Q: The target is a DUF3263 domain-containing protein from Actinoalloteichus, possibly just one domain of it.

Target sequence: MTTAWPPDDPEEQVAAVRFATSWWRYPGSLEQAARERYGVTGARFWQGINSLITERHVMAALPNECNRLLRLRDRRRVARTRRRGGYRDCG

Starting nanobody, numbered sequentially along the chain: QVQLVESGGGLVQAGGSLKVSCAASGRTSSDDDYAWFRQAPGKEREFVSGILWDGSTHYADSVKGRFTISRDNTKNTVSLQMDSLKPEDTAVYYCAAQIIYTGPDGLLSSRIYWGQGTQVTVSS

Structure prediction before any mutation:
Amino acid sequence: MTTAWPPDDPEEQVAAVRFATSWWRYPGSLEQAARERYGVTGARFWQGINSLITERHVMAALPNECNRLLRLRDRRRVARTRRRGGYRDCG
Amino acid sequence: QVQLVESGGGLVQAGGSLKVSCAASGRTSSDDDYAWFRQAPGKEREFVSGILWDGSTHYADSVKGRFTISRDNTKNTVSLQMDSLKPEDTAVYYCAAQIIYTGPDGLLSSRIYWGQGTQVTVSS
């Protein structure tokens, strides 16, 4: 039975993040496995993961996984946003 | 834009040893996960061994104790030492990696990259 994505249940939220970081358990296709388990495409799956890794209880349960993913996201975001003008903005 | 190239496959007699290697190039990092899979003719691809971003290792039950996965971050290479080989280990061995990246919107996504495979044949 499919549920809302991302899941509303806190334990299912933790399970979703663990699922995303255990890709090697799904030798065929992680996208297909996510579709079967959560009813979503790969893009929607990752949209949910992005929101879940900032949840306090998910971080408490999976600190290494969440910190890794946040580090990767913040590293890419810093590069993408590059200094928008390192100029002083004195008003 | 990640390429994985396996090497080291070949023909070996049962009981022998062989080391296969996977060289990764392109947008890779030490935070990527790597795994070896294999596929014998007429069978589905199966997990063999993995080495994750945190250095942890995993093995399929059928190879535990005989195979050892290792990683050289300076060479960006993942290797699988295969000892006590059996005819049922005969397969094409594939290196795979999950690369987690950010898209233009700054959000995470992933892609799994596969090498072309290297043949390992164990004769009795």

A: All structures and binding effects here are computed predictions, with no experimental measurements behind them.

Q: Could Gln98→Phe and Gly106→Arg, both in CDR3, cost the binder some of its grip on the target?

A: No, the predicted grip tightens, and this mutant becomes the incumbent, the design to beat. Phe98 keeps glutamine's contact with the target's Trp23 and also reaches Leu30, a hydrophobic pairing that plausibly suits a ring. Arg106 lies against the target's Arg73, which glycine only grazed, despite their like charges. Nearby, binder residues 107 and 108 let go of the target's Asn50, while Thr102 gains a hydrogen bond to the backbone of its Leu72. Neither substitution can be credited alone.

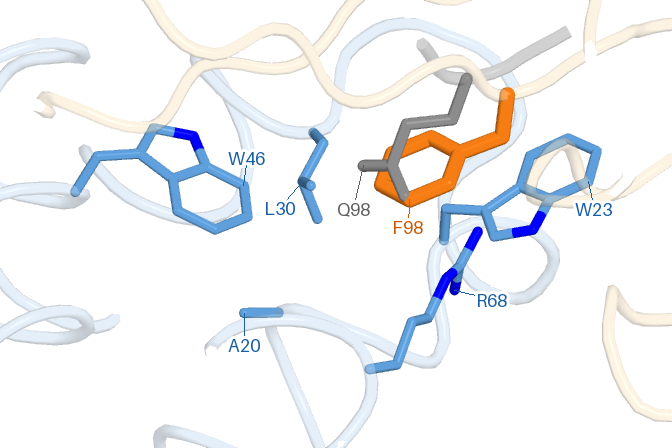
Gln98→Phe, old side chain in gray and new in orange, with target residues including Trp23 and Leu30 in blue. Only one of the repeated predictions is pictured each time, with dashes for its possible hydrogen bonds; a bond that most other predictions lack is treated as absent in the text.

Q: Say whether Leu107→Glu with Leu108→Phe, also in CDR3, raises binding.

A: It does in the prediction, and both are carried forward. Glu107 stays against the target's Gln47 and adds a hydrogen bond to Asn50, which leucine's side chain cannot make. Phe108 retains the target's Trp46, Leu69 and Arg73, gives up Leu72, and gains Asn50 and Ile53. The ring may fill this largely hydrophobic patch better, though the gain belongs to the pair.

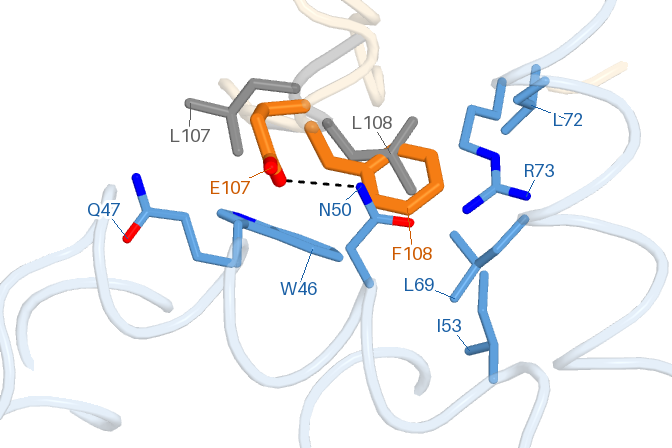
Leu107→Glu and Leu108→Phe with the target's Trp46, Gln47, Asn50, Ile53 and Leu69.

Q: Say what Asp32→Tyr and Ala35→Glu, in CDR1, do to the interaction with the target.

A: They loosen the modelled interaction greatly, so the incumbent stays. Asp32 only brushed the target's Arg68, while Ala35 rested on Trp23. The mutant has no reliable placement, so its contacts cannot be read. A carboxylate pressed against tryptophan could be costly, but the tyrosine may also be responsible.

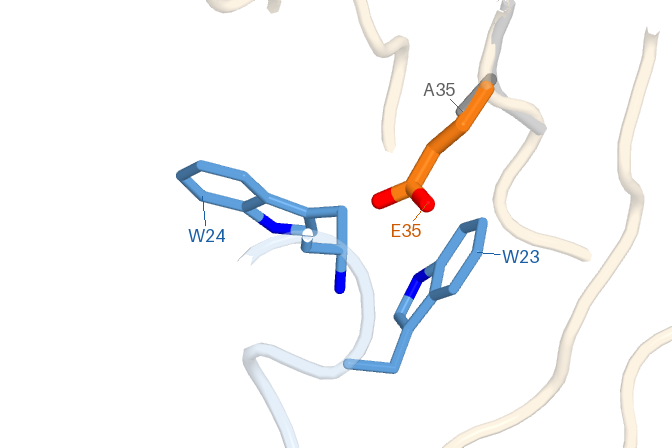
Ala35→Glu, laid onto the earlier design's pose, beside the target's Trp23 and Trp24.

Q: In short, what is the expected effect of Thr102→Lys and Arg106→His in CDR3?

A: They are expected to diminish binding sharply and are dropped. Thr102 hydrogen-bonded to the backbone of the target's Leu72 and touched Arg73 and Arg76; lysine keeps only Arg73. His106 preserves a backbone hydrogen bond to the target's Asn50 but loses arginine's packing against Arg73 and Arg77. A long, positive lysine among arginines is a plausible culprit, though it is not isolated here.

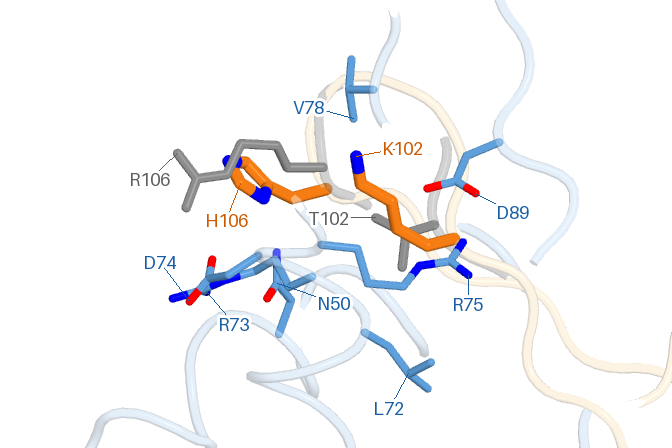
Thr102→Lys and Arg106→His near the target's Asn50, Leu72, Arg73 and Asp74.

Q: Suppose Ser109→Asn were introduced into CDR3. What would happen to binding?

A: It would probably weaken, so serine stays. Both side chains merely skim the target's Trp46, and the contacts do not explain the loss.

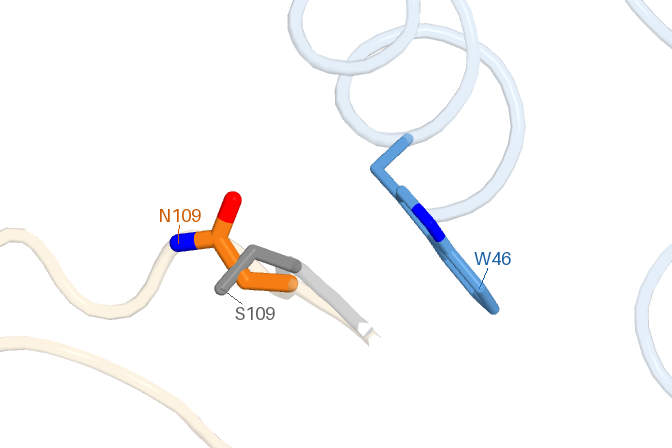
Ser109→Asn beside the target's Trp46.

Q: Do Tyr34→Phe in CDR1 and Ile100→Leu in CDR3 undermine what the incumbent already does well?

A: Yes, they are predicted to undermine it, and neither is kept. Binder position 34 hardly meets the target's Trp23 with either ring. Ile100 sat against the target's Trp46, Leu69 and Leu72, and leucine loses Leu69. Isoleucine's branching may fit better, although removing the tyrosine hydroxyl could matter too.

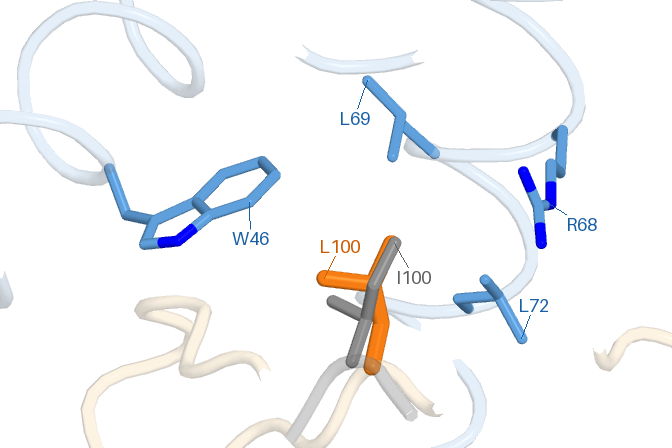
Ile100→Leu among the target's Trp46, Leu69 and Leu72.

Q: Could Ala35→Tyr in CDR1 cost the binder some of its grip?

A: No, the computed grip tightens, making this the new incumbent. Alanine touched only the target's Trp23, whereas tyrosine spans Trp23 and Trp24. The binder's Asp33 loses its hydrogen bond and packing with Trp23, and its Trp53 gains contact with the target's Thr21. This substitution comes alone, so the credit is its own, probably because a broad ring covers the paired tryptophans better than a methyl group.

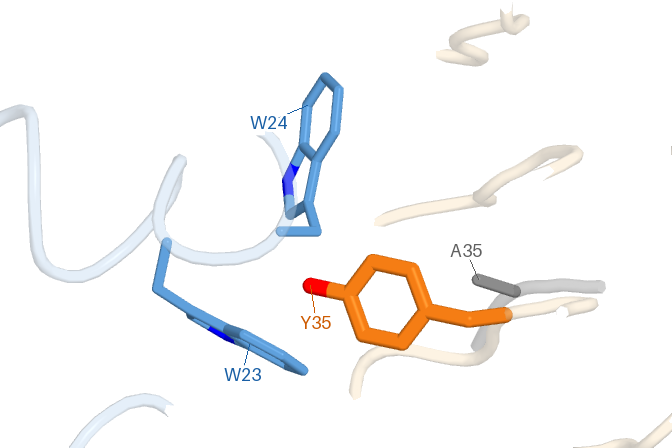
Ala35→Tyr with the target's Trp23 and Trp24.

Q: Say whether Gly103→Pro in CDR3 raises binding.

A: It doesn't; it lowers predicted binding and is set aside. Glycine grazed the target's Arg76, and proline grazes Arg76 and Arg80. Its neighbours change more: the binder's Thr102 loses its hydrogen bond to Leu72 and its contact with Arg73, and Arg106 loses its backbone bond to Asn50. Although Glu107 gains some packing, proline's rigidity seems to bend the loop unfavorably.

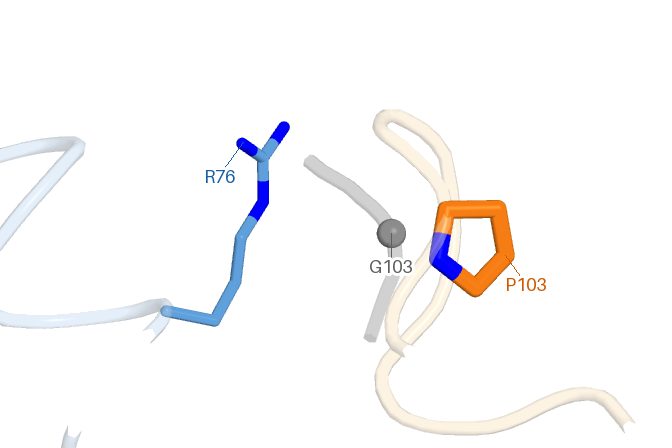
Gly103→Pro near the target's Arg76.

Q: Say what Thr102→Tyr and Phe108→Val, in CDR3, do to the interaction.

A: They loosen it drastically in the prediction, leaving the incumbent in place. No dependable pose emerges. Tyrosine may be too bulky where threonine met the target's Leu72, Arg73 and Arg76, and valine too small for the patch between Trp46 and Ile53, but the two effects cannot be separated.

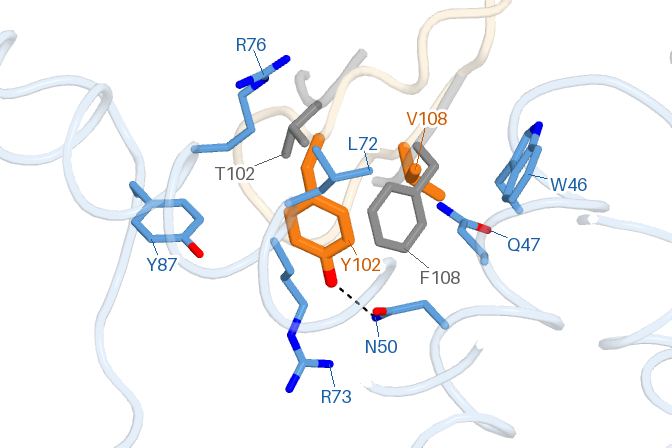
Thr102→Tyr and Phe108→Val with the target's Trp46, Asn50, Leu72, Arg73 and Arg76.

Q: Briefly, what effect is expected from Asp31→Leu and Asp33→Asn in CDR1?

A: They are expected to diminish binding greatly, so both aspartates stay. Asp31 formed salt bridges with the target's Arg71 and Arg75, and Asp33 with Arg68. Leu31 keeps a backbone hydrogen bond to Arg68 and leans on Arg71 and Leu72, while Asn33 scarcely reaches the target. Removing both negative charges opposite an arginine-rich helix is the likely cause.

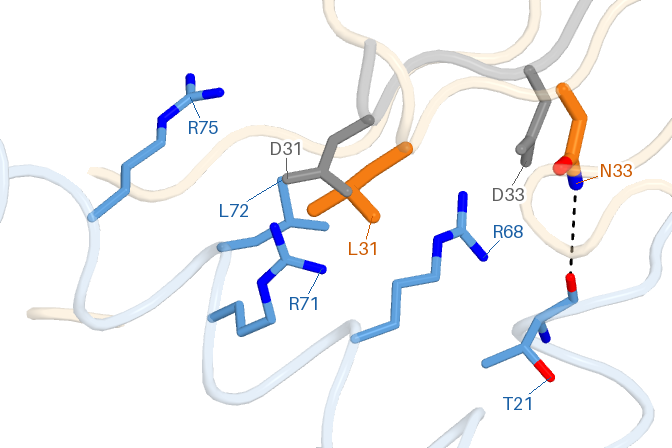
Asp31→Leu and Asp33→Asn facing the target's Arg68, Arg71 and Arg75.

Q: Suppose Phe98→Tyr were introduced into CDR3. What would happen?

A: Binding would probably weaken a great deal, so phenylalanine is retained. Tyrosine still meets the target's Trp23 and Leu30 and even hydrogen-bonds to the backbone of Ala20, while the binder's Trp53 loses the target's Thr21. The contacts hardly account for so large a drop. Perhaps the hydroxyl crowds the site or costs more to bury than its bond repays.

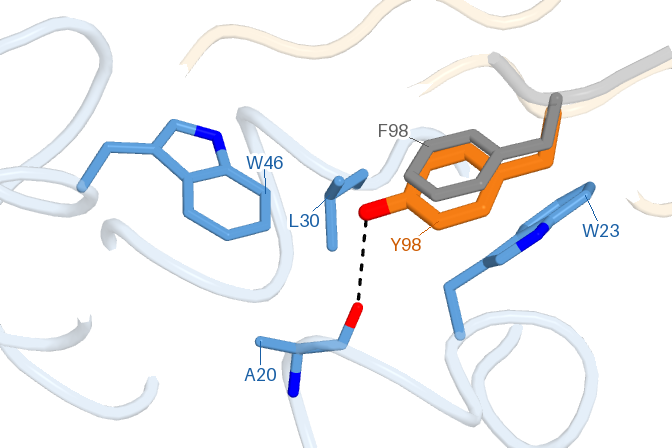
Phe98→Tyr with the target's Ala20, Trp23 and Leu30.

Q: Does Arg106→Leu in CDR3 undermine what the incumbent does well?

A: No, it keeps pace in the prediction, though without a gain to displace the incumbent. Leucine retains the backbone hydrogen bond to the target's Asn50, packs against Arg73 and Arg77, and adds Arg76. It gives up the incumbent's salt bridge to Asp74 but also escapes repulsion from the arginines, and these may cancel. The binder's Thr102 loses its bond to Leu72, which suggests that bond is not essential.

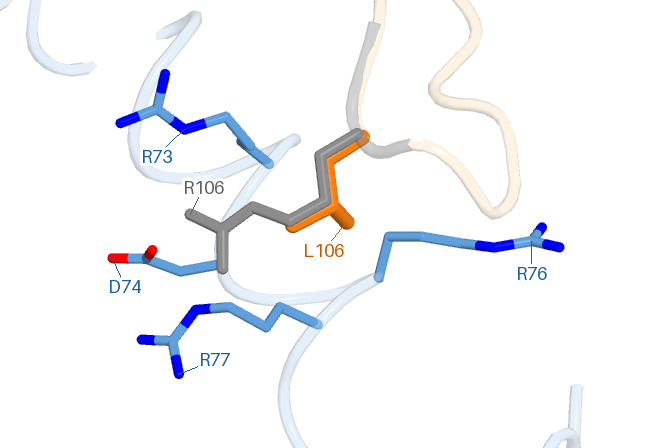
Arg106→Leu among the target's Arg73, Asp74, Arg76 and Arg77.

Q: Could Asp32→Tyr in CDR1 with Phe108→Tyr in CDR3 cost the binder some grip?

A: Yes, the predicted grip loosens severely, and the pair is discarded. Tyr32 finds no lasting contact. Tyr108 keeps phenylalanine's partners and adds a hydrogen bond to the backbone of the target's Leu69, but the binder shifts, its Trp53 leaving Thr21 and Glu65 and its Thr102 leaving Arg73. Both mutants carrying Tyr32 fare poorly, yet neither tests it alone.

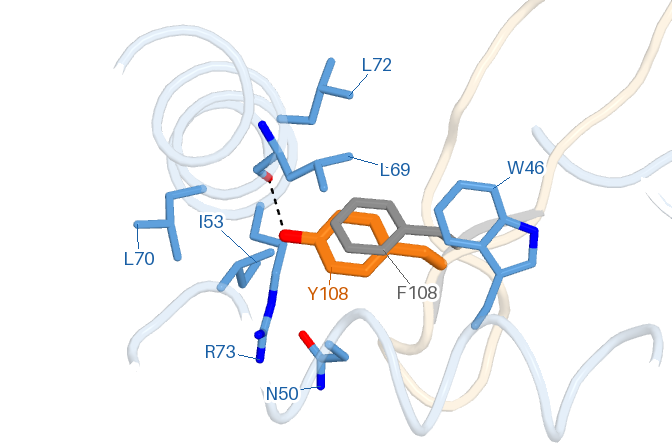
Phe108→Tyr with the target's Trp46, Asn50, Ile53, Leu69 and Arg73.

Q: Say whether Gly103→Ala with Phe108→Val, in CDR3, raises binding.

A: It doesn't; it lowers computed binding sharply, and the incumbent stands. Ala103 makes no steady contact. Val108 still touches the target's Trp46, Leu69 and Arg73, and gains Leu72 and a backbone bond to Asn50, but no longer reaches Ile53. In CDR2, the binder's Trp53 loses the target's Thr21, Asn64 and Glu65. An underfilled patch, a stiffer loop, or both could be responsible.

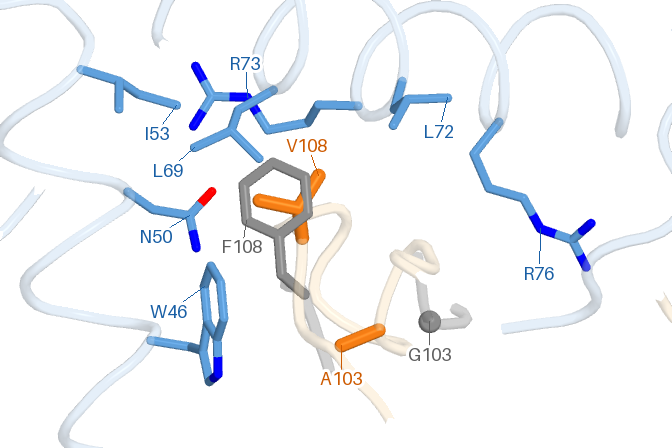
Gly103→Ala and Phe108→Val with the target's Trp46, Ile53, Leu69 and Arg76.

Q: Say what Asp31→Gln in CDR1 and Phe108→Tyr in CDR3 do to the interaction.

A: They loosen the predicted interaction and are not adopted. Gln31 replaces the salt bridges to the target's Arg71 and Arg75 with a hydrogen bond to Arg71, and loses Leu72. Tyr108 again bonds to the backbone of the target's Leu69, while the binder's Glu107 loses its bond to Asn50. The missing charge offers one explanation, and a poorly accommodated hydroxyl another.

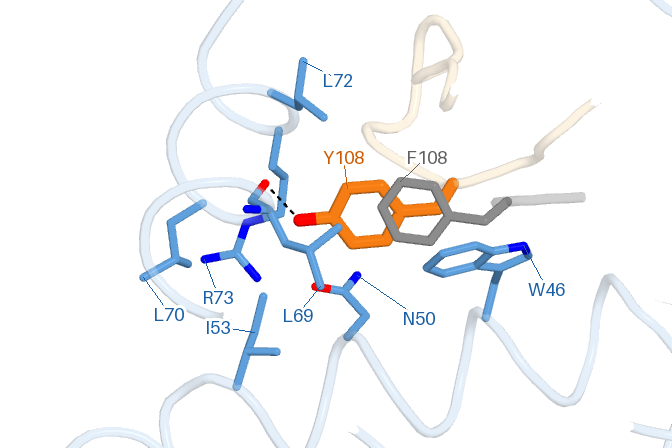
Phe108→Tyr beside the target's Trp46, Ile53, Leu69 and Leu72.

Q: What is the expected effect of Trp53→Leu in CDR2 and Arg106→Trp in CDR3?

A: They are expected to diminish binding heavily, so neither is kept. The mutant settles into no trustworthy pose. The binder's Trp53 covered the target's Thr21, Asn64, Glu65 and Arg68, a span leucine is unlikely to match. Position 106 tolerated leucine, so losing arginine is probably not the whole cause, but tryptophan's bulk there could contribute.

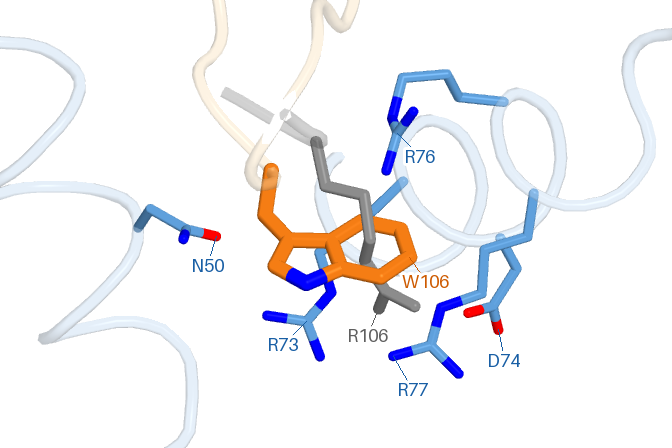
Arg106→Trp near the target's Asn50, Arg73, Asp74 and Arg77.

Q: Suppose Ser110→Asn were introduced into CDR3. What would happen to binding?

A: Probably little change at all, so the incumbent keeps serine. Asparagine preserves the packing and hydrogen bond with the target's Trp46 and adds a bond to the target's Glu31. That extra bond may simply replace one with water.

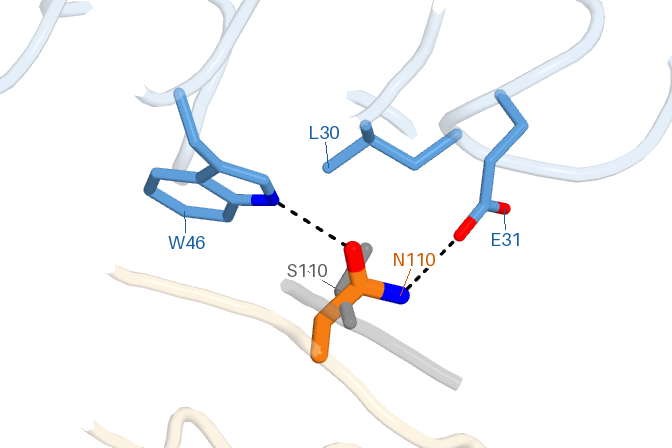
Ser110→Asn with the target's Glu31 and Trp46.

Q: Which design comes out best overall?

A: The one carrying Ala35→Tyr, Gln98→Phe, Gly106→Arg, Leu107→Glu and Leu108→Phe. It is predicted to bind far better than the starting nanobody, with a confidently modelled interface.

Its sequence: QVQLVESGGGLVQAGGSLKVSCAASGRTSSDDDYYWFRQAPGKEREFVSGILWDGSTHYADSVKGRFTISRDNTKNTVSLQMDSLKPEDTAVYYCAAFIIYTGPDREFSSRIYWGQGTQVTVSS

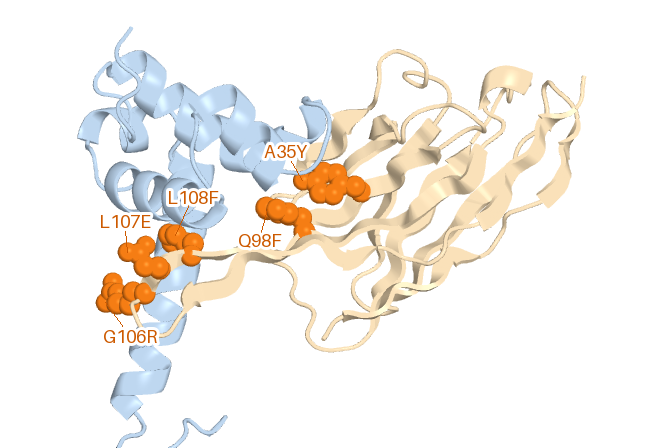
The whole final complex, target in pale blue and binder in pale orange, with side chains that differ from the start as orange spheres.

Q: What does this target want from a binder?

A: The predictions favor aromatic and hydrophobic cover over two patches. The binder's Tyr35 and Phe98 cover the target's Trp23, Trp24 and Leu30, supported by framework residues Phe37 and Phe47. Its Ile100 and Phe108 cover the target's Trp46, Ile53, Leu69 and Leu72. The binder's Trp53 adds a broad contact around the target's Asn64 and Arg68.

They also favor acidic side chains at binder positions 31 and 33, opposite the target's Arg68, Arg71 and Arg75, and the glutamate at 107 that bonds to Asn50. The CDR3 loop does best with compact Thr102, flexible Gly103 and small Ser109. Position 106 accepts arginine or leucine, and 110 serine or asparagine.

The clearest things to avoid are tyrosine at 98, proline at 103 and asparagine at 109, each unfavorable alone. Evidence from paired substitutions also warns against neutralizing the aspartates, shrinking Trp53, enlarging Thr102, or putting valine or tyrosine at 108. An added hydrogen bond is no guarantee of better predicted binding here, and fit appears to matter more.